Scientist: What does the starting design look like? It is a nanobody against a DUF3870 domain-containing protein from Synergistota, with both chains numbered sequentially rather than by an antibody scheme.

Target: MSNYVKYPENSILIVGNSQTTSFNPINQQFGAFFISFILLKDSEEIIDCGVSMTLKVTERFVQEVFLGRRLVQDEEVIVSNVLTRYFGSSQKAIIAAYRDAIKKYKEVTALKKV

Starting nanobody: EVQLVESGGGLVQTGDSLRLSCAASGSIDGAIYQAWFRQAPGKQRELVARVYRGGFPLYADFAKVRFTISRDTAKQTVYLQMSSLRPEDTAVYYCAVKLGDKEYWGQGTQVTVSS

The two are predicted to dock like this:
Amino acid sequence: MSNYVKYPENSILIVGNSQTTSFNPINQQFGAFFISFILLKDSEEIIDCGVSMTLKVTERFVQEVFLGRRLVQDEEVIVSNVLTRYFGSSQKAIIAAYRDAIKKYKEVTALKKV
Amino acid sequence: EVQLVESGGGLVQTGDSLRLSCAASGSIDGAIYQAWFRQAPGKQRELVARVYRGGFPLYADFAKVRFTISRDTAKQTVYLQMSSLRPEDTAVYYCAVKLGDKEYWGQGTQVTVSS
Repeated sequence: MSNYVKYPENSILIVGNSQTTSFNPINQQFGAFFISFILLKDSEEIIDCGVSMTLKVTERFVQEVFLGRRLVQDEEVIVSNVLTRYFGSSQKAIIAAYRDAIKKYKEVTALKKV
Repeated sequence: EVQLVESGGGLVQTGDSLRLSCAASGSIDGAIYQAWFRQAPGKQRELVARVYRGGFPLYADFAKVRFTISRDTAKQTVYLQMSSLRPEDTAVYYCAVKLGDKEYWGQGTQVTVSS
């Protein structure tokens, strides 16, 4: 009951996955790297996100890159921020998972318009 | 039911600082964000800052340098620290909380910055 989140009915969950075939510590630790996004469907606004990372400080930093941004429209800014501010082994995995989420979002929204 | 009460507004001079507070009655556990907006005379209401779940702030461009949003989760209170105030910051400042499909608003607190 406490610590739950009640999301708007017009929100959706998109999970972006990173698939790497090289030795990557994240793959060995988690099996696969992924980012979960909660989006407002009509505006693309990212209102929450979760990252498959062990350290809270690292997860919080990555969340800061995404929260409040529009998933598709802000791609250049988001990718630039990751490339210029995240200096860790998961840098490419973050970008790959994010771009996978963009692909899935476009597929979901292309199926219907109201 | 959630009610929001802003405080800390007033008349100040250019260059002064002010801290606004917004306390919630009723539970805001599970809120997506707490936020500050402002509305100057003859202008549309505009976002000043939001703090998302987990404590992540988002600022309007005009607020990034001079304003800081923070919160005390135990008191269910969100703050806006305003520094280097200018006459153009004169507005009614509103607190908001997004909880599920509902967005709750306070009554607003007047901030007036004189030359």

Colleague: All structures and binding effects here are computed, with nothing measured. The binder's CDR2 sets Arg50 and Tyr52 against target Glu45, Arg53 against target Asp48, and Phe56 against a target helix. CDR1 and CDR3 meet the target's N-terminal stretch.

Scientist: What does Phe56→Leu/Leu58→His do to the binder?

Colleague: Computed binding goes up. Leu56 keeps the phenylalanine's contacts with target Arg60, Gln63, Glu64 and Leu67. Leu58 only grazes target Gly68, whereas His58 lies along Leu67, Gly68 and Arg69 and hydrogen-bonds to Leu67's backbone. That bond, impossible for a leucine side chain, may explain the gain, though the edits come together. This mutant becomes the incumbent.

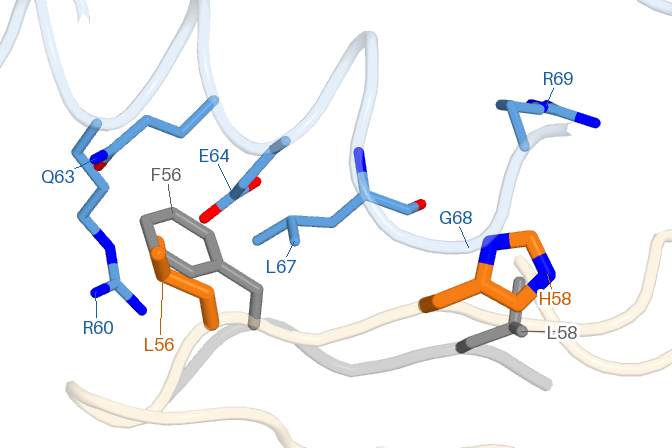
Phe56→Leu/Leu58→His beside target Arg60, Gln63, Glu64 and Leu67 to Arg69, with old side chains gray, new ones orange and target residues blue. Throughout, dashed lines are the polar contacts of just the one model drawn; the text follows the consensus of the predictions, so the two can differ.

Scientist: And Asp29→Glu/Gly30→Leu, in CDR1?

Colleague: It scores far below the incumbent, with no reliable placement on the target. In the incumbent, Asp29 brushes target Ser2, and Gly30 makes a backbone hydrogen bond with target Lys6. Both edits add bulk, but either could be responsible.

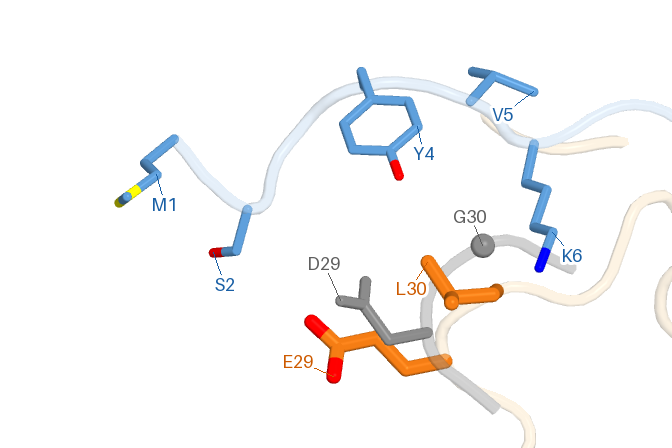
Asp29→Glu/Gly30→Leu near target Ser2, Tyr4 and Lys6.

Scientist: What about Gly30→Leu/Arg50→Lys?

Colleague: Predicted affinity increases, and both edits are kept. Leu30 retains the backbone bond with target Lys6 and adds a hydrophobic contact with Tyr4. Lys50 preserves the salt bridge to target Glu45. Leucine can evidently fit at 30, which casts suspicion on Glu29 in the previous mutant.

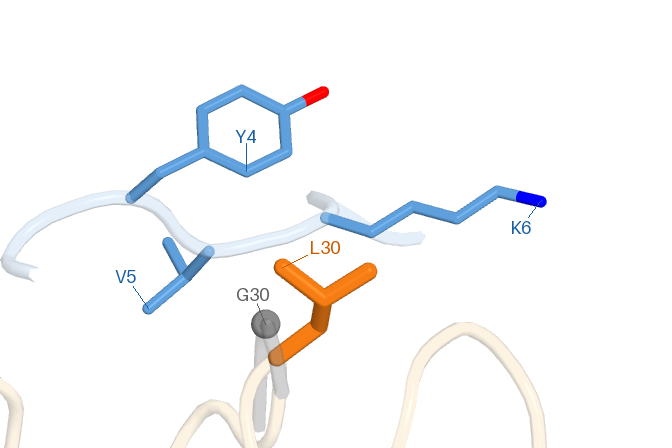
Gly30→Leu beside target Tyr4, Val5 and Lys6.

Scientist: How does Ile32→Phe/Pro57→Arg fare?

Colleague: It is expected to be a much weaker binder, and its position is uncertain. Ile32 nestles against target Pro8 and Ile47, where a ring may be too large. Pro57 rests on target Glu64; arginine offers a complementary charge but gives up proline's backbone rigidity.

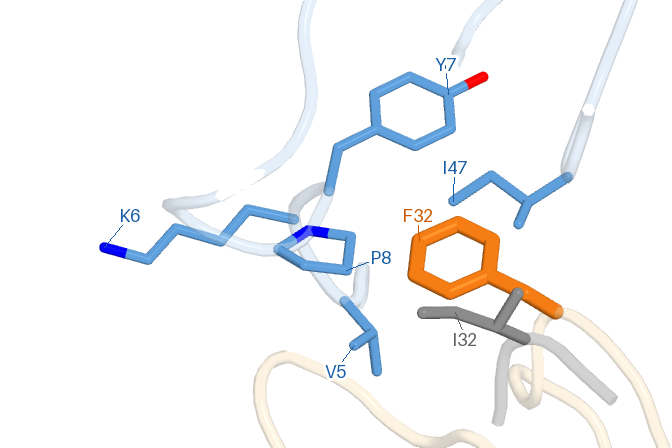
Ile32→Phe near target Pro8 and Ile47.

Scientist: Suppose both lysines change, in Lys50→Arg/Lys98→Arg?

Colleague: Computed binding drops sharply, leaving no trustworthy arrangement. Lys50 pairs with target Glu45, and Lys98 leans on target Leu40. Arginine at 50 makes that same salt bridge in the starting design, so the broader charged tip of Arg98 beside a hydrophobic residue is the likelier problem.

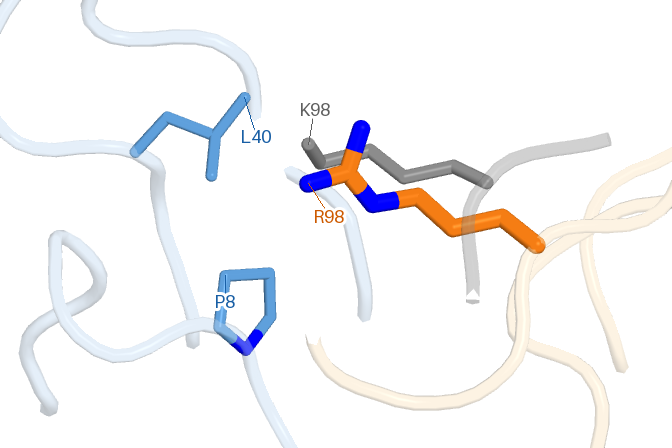
Lys98→Arg near target Pro8 and Leu40.

Scientist: And Lys50→Asn/Pro57→His?

Colleague: That scores well below the incumbent and has no clear binding mode. Short, neutral asparagine cannot replace the salt bridge to target Glu45, and the proline against target Glu64 is gone too. Either loss could matter.

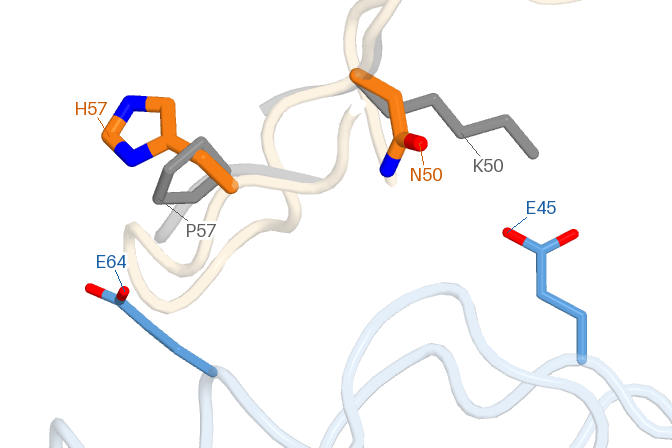
Lys50→Asn/Pro57→His, laid onto the earlier design's pose, with target Glu45 and Glu64.

Scientist: What happens with Asp29→Glu/His58→Leu?

Colleague: Predicted affinity decreases steeply, and the complex is poorly defined. Leucine cannot make the histidine's hydrogen bond to the backbone of target Leu67. However, Glu29 also replaces an aspartate that skims target Met1, Ser2 and Tyr4, so the blame is unresolved.

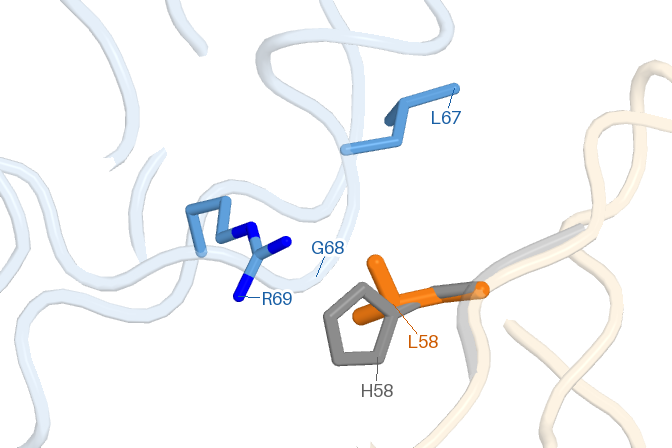
His58→Leu, laid onto the earlier design's pose, with target Leu67, Gly68 and Arg69.

Scientist: What comes of Tyr33→His/Asp101→Lys?

Colleague: A far weaker binder is expected, without a dependable structure for the complex. Tyr33 hardly reaches target Glu45. Asp101 touches target Pro8 and hydrogen-bonds to the backbone of Glu9, despite their like charges. Lysine would remove that repulsion, but the backbone bond may be worth more.

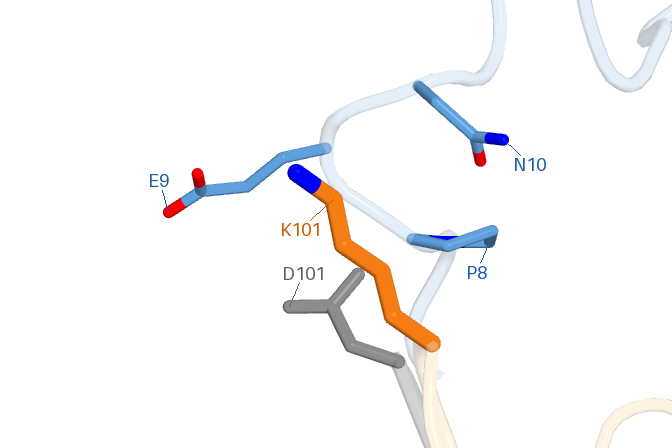
Asp101→Lys, laid onto the earlier design's pose, with target Pro8, Glu9 and Asn10.

Scientist: How about Ile28→Asn/Gly100→Ser?

Colleague: Computed binding is essentially unchanged, so the incumbent stays. Asn28 loses a faint contact with target Met1, while Ser100 sits against target Lys6 more firmly than glycine does. Binder Leu30 and Ile32 gain contacts with target Asn3 and Val5, respectively, but Leu30 loses its backbone bond to Lys6. These shifts may cancel.

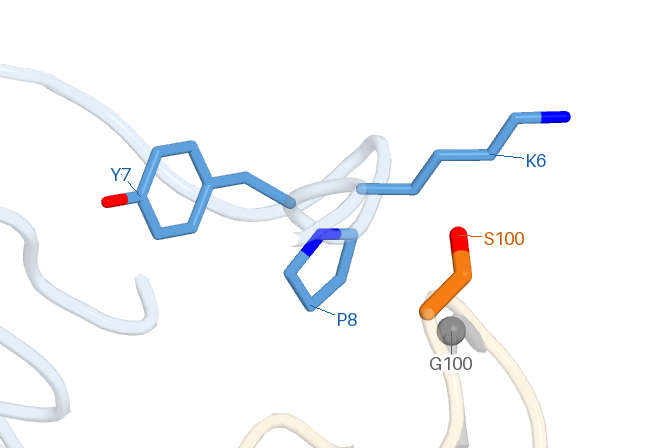
Gly100→Ser beside target Lys6, Tyr7 and Pro8.

Scientist: And Asp29→Glu/Tyr52→Met?

Colleague: The mutant scores far lower, and its docking is uncertain. Tyr52 hydrogen-bonds to target Glu45 while its ring covers Ile47, Leu67 and Gly68. Methionine is hydrophobic but has neither ring nor hydroxyl. Glu29 again clouds the comparison.

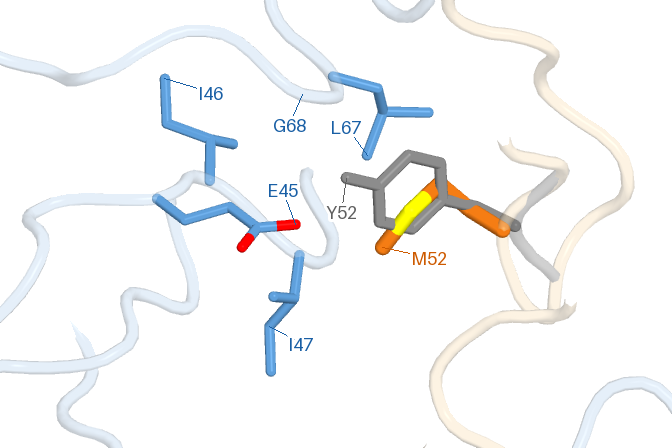
Tyr52→Met, laid onto the earlier design's pose, with target Glu45, Ile47, Leu67 and Gly68.

Scientist: What if two starting residues return, in Leu56→Phe/His58→Leu?

Colleague: Predicted affinity falls a long way, and no convincing pose emerges. Leu56 lies on the target helix, and His58 bonds to the backbone of target Leu67. Undoing them together supports the value of the pair without separating their contributions.

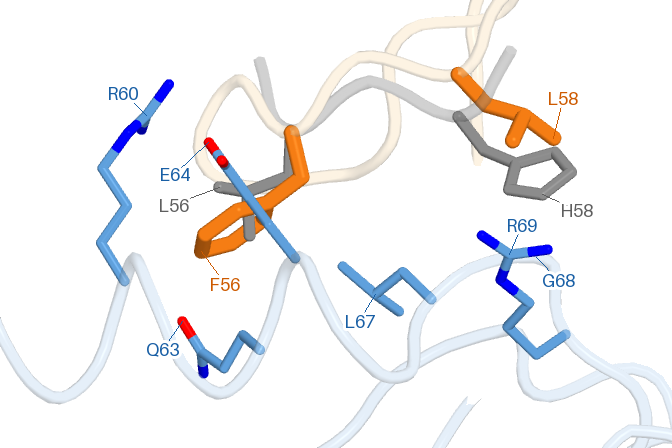
Leu56→Phe/His58→Leu near target Arg60, Gln63, Glu64 and Leu67 to Arg69.

Scientist: Does Pro57→Arg/His58→Met change things?

Colleague: Computed binding goes down heavily, with the placement in doubt. The edits remove the proline against target Glu64 and the histidine's bond to target Leu67, which methionine cannot reproduce. This part of CDR2 may need both its shape and that polar anchor.

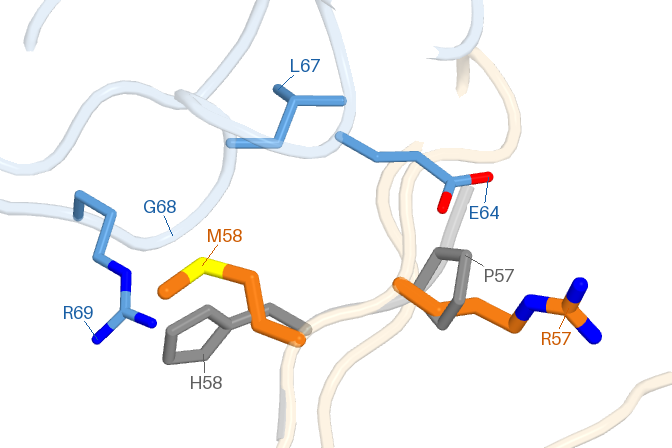
Pro57→Arg/His58→Met, laid onto the earlier design's pose, with target Glu64 and Leu67 to Arg69.

Scientist: What about Asp29→Glu/Gly100→Pro?

Colleague: It scores below the incumbent. Glu29 reaches target Ser2 with a hydrogen bond, and Pro100 presses against target Lys6, both closer contacts than before. But the binder loses Leu30's backbone bond to Lys6, Arg53's salt bridge to target Asp48 and Asp101's contact with target Pro8. Local gains seem to come at the expense of the wider fit.

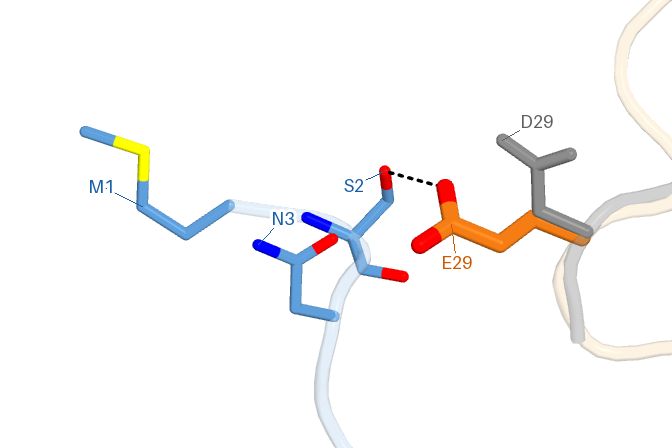
Asp29→Glu beside target Met1, Ser2 and Asn3.

Scientist: And Ile32→Val/Lys98→Leu?

Colleague: This is expected to be a stronger binder, and it becomes the incumbent. Val32 still meets target Pro8 and Ile47, while Leu98 touches target Leu40 more lightly than lysine does. The contacts don't explain the gain, though removing a charge beside a hydrophobic residue might help.

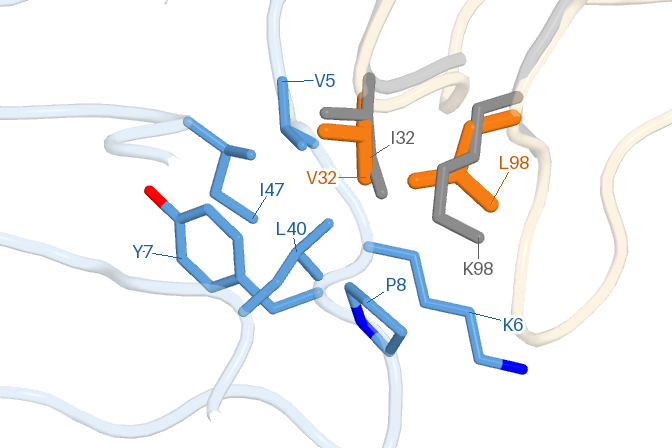
Ile32→Val/Lys98→Leu near target Pro8, Leu40 and Ile47.

Scientist: How does Arg53→Leu/Pro57→Tyr compare?

Colleague: Predicted affinity decreases greatly. Leu53 keeps the contact with target Val5 but forfeits the salt bridge to Asp48. Tyr57 finds no lasting partner, whereas proline rests on target Glu64. Binder Leu30 also loses its backbone bond to target Lys6, and binder Asp101 sits near the like charge of target Glu9.

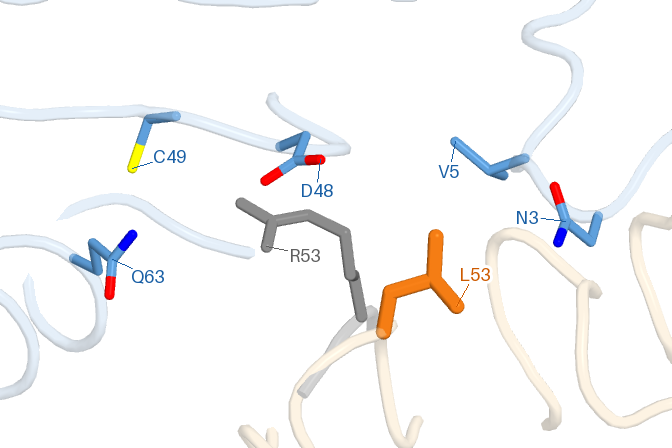
Arg53→Leu near target Val5 and Asp48.

Scientist: What does Leu30→Tyr/Lys50→His do?

Colleague: Computed binding plunges, and the orientation is unclear. Tyrosine may crowd the spot where Leu30 meets target Tyr4. Histidine, shorter than lysine and mostly neutral, is probably a poor partner for target Glu45.

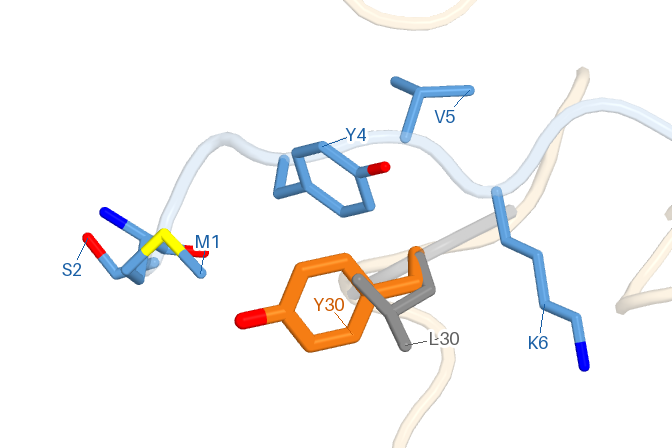
Leu30→Tyr, laid onto the earlier design's pose, with target Tyr4, Val5 and Lys6.

Scientist: And Asp29→Phe/Tyr52→Asn?

Colleague: It scores far below the incumbent, with no credible placement. Phenylalanine adds bulk where Asp29 just brushes target Ser2 and Tyr4. Asparagine can hydrogen-bond, but is probably too short to reach target Glu45 or cover Ile47 and Leu67 as tyrosine does.

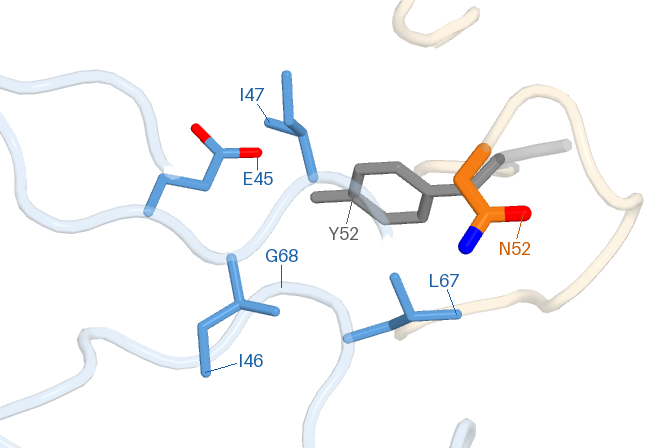
Tyr52→Asn, laid onto the earlier design's pose, with target Glu45, Ile47, Leu67 and Gly68.

Scientist: What about Tyr52→Val/Gly100→Leu?

Colleague: The expectation is a much weaker binder, again of uncertain position. Valine lacks tyrosine's reach and its hydrogen bond to target Glu45, while Leu100 adds bulk where glycine grazes target Pro8. Every replacement of Tyr52 fares badly, though always alongside another edit.

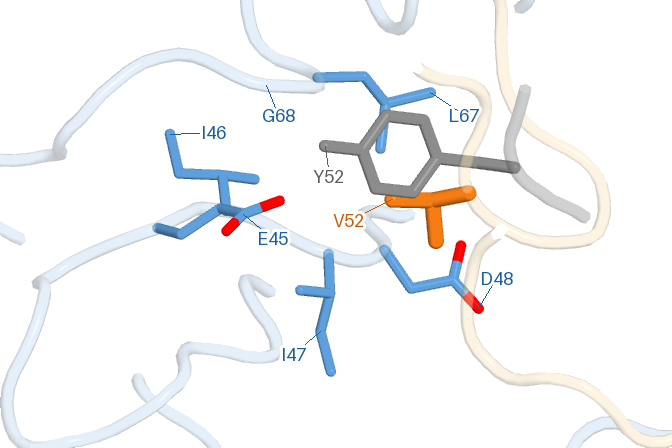
Tyr52→Val, laid onto the earlier design's pose, with target Glu45, Ile47, Leu67 and Gly68.

Scientist: Which design comes out best overall?

Colleague: The one carrying Gly30→Leu/Ile32→Val/Arg50→Lys/Phe56→Leu/Leu58→His/Lys98→Leu. It scores far above the start, and its interface is predicted with confidence.

Final nanobody: EVQLVESGGGLVQTGDSLRLSCAASGSIDLAVYQAWFRQAPGKQRELVAKVYRGGLPHYADFAKVRFTISRDTAKQTVYLQMSSLRPEDTAVYYCAVLLGDKEYWGQGTQVTVSS

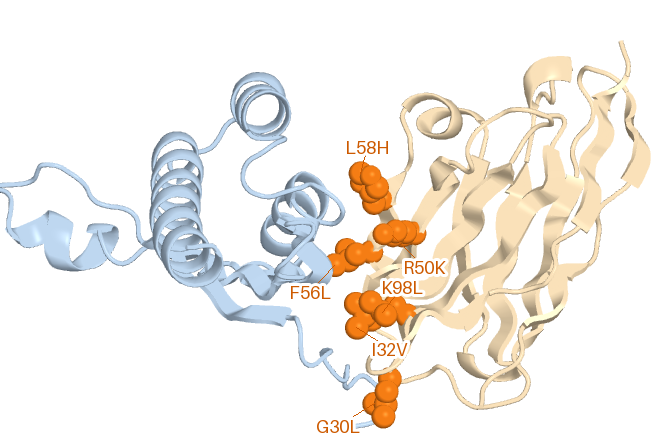
The whole final complex, with the target pale blue, the binder pale orange and side chains that differ from the start as orange spheres.

Scientist: So what does this target want from a binder?

Colleague: The predictions favor an interface centred on CDR2. Long, positive side chains at binder positions 50 and 53 pair with target Glu45 and Asp48, and Tyr52 combines a hydrogen bond to Glu45 with a ring over Ile47 and Leu67. Leu56 and Pro57 fit the target helix, and His58 bonds to the backbone of target Leu67.

Around that core, they favor moderate aliphatic side chains: Leu30 against target Tyr4, Val32 against Pro8 and Ile47, and Leu98 near Leu40. Binder Leu30 and Asp101 also hold the target backbone at Lys6 and Glu9.

Because the edits come in pairs, each preference is an inference. Still, the predictions argue against giving up either salt bridge, replacing the binder's Tyr52, Pro57 or His58, enlarging Asp29, putting aromatic rings at 30 or 32, or reversing the charge at 101.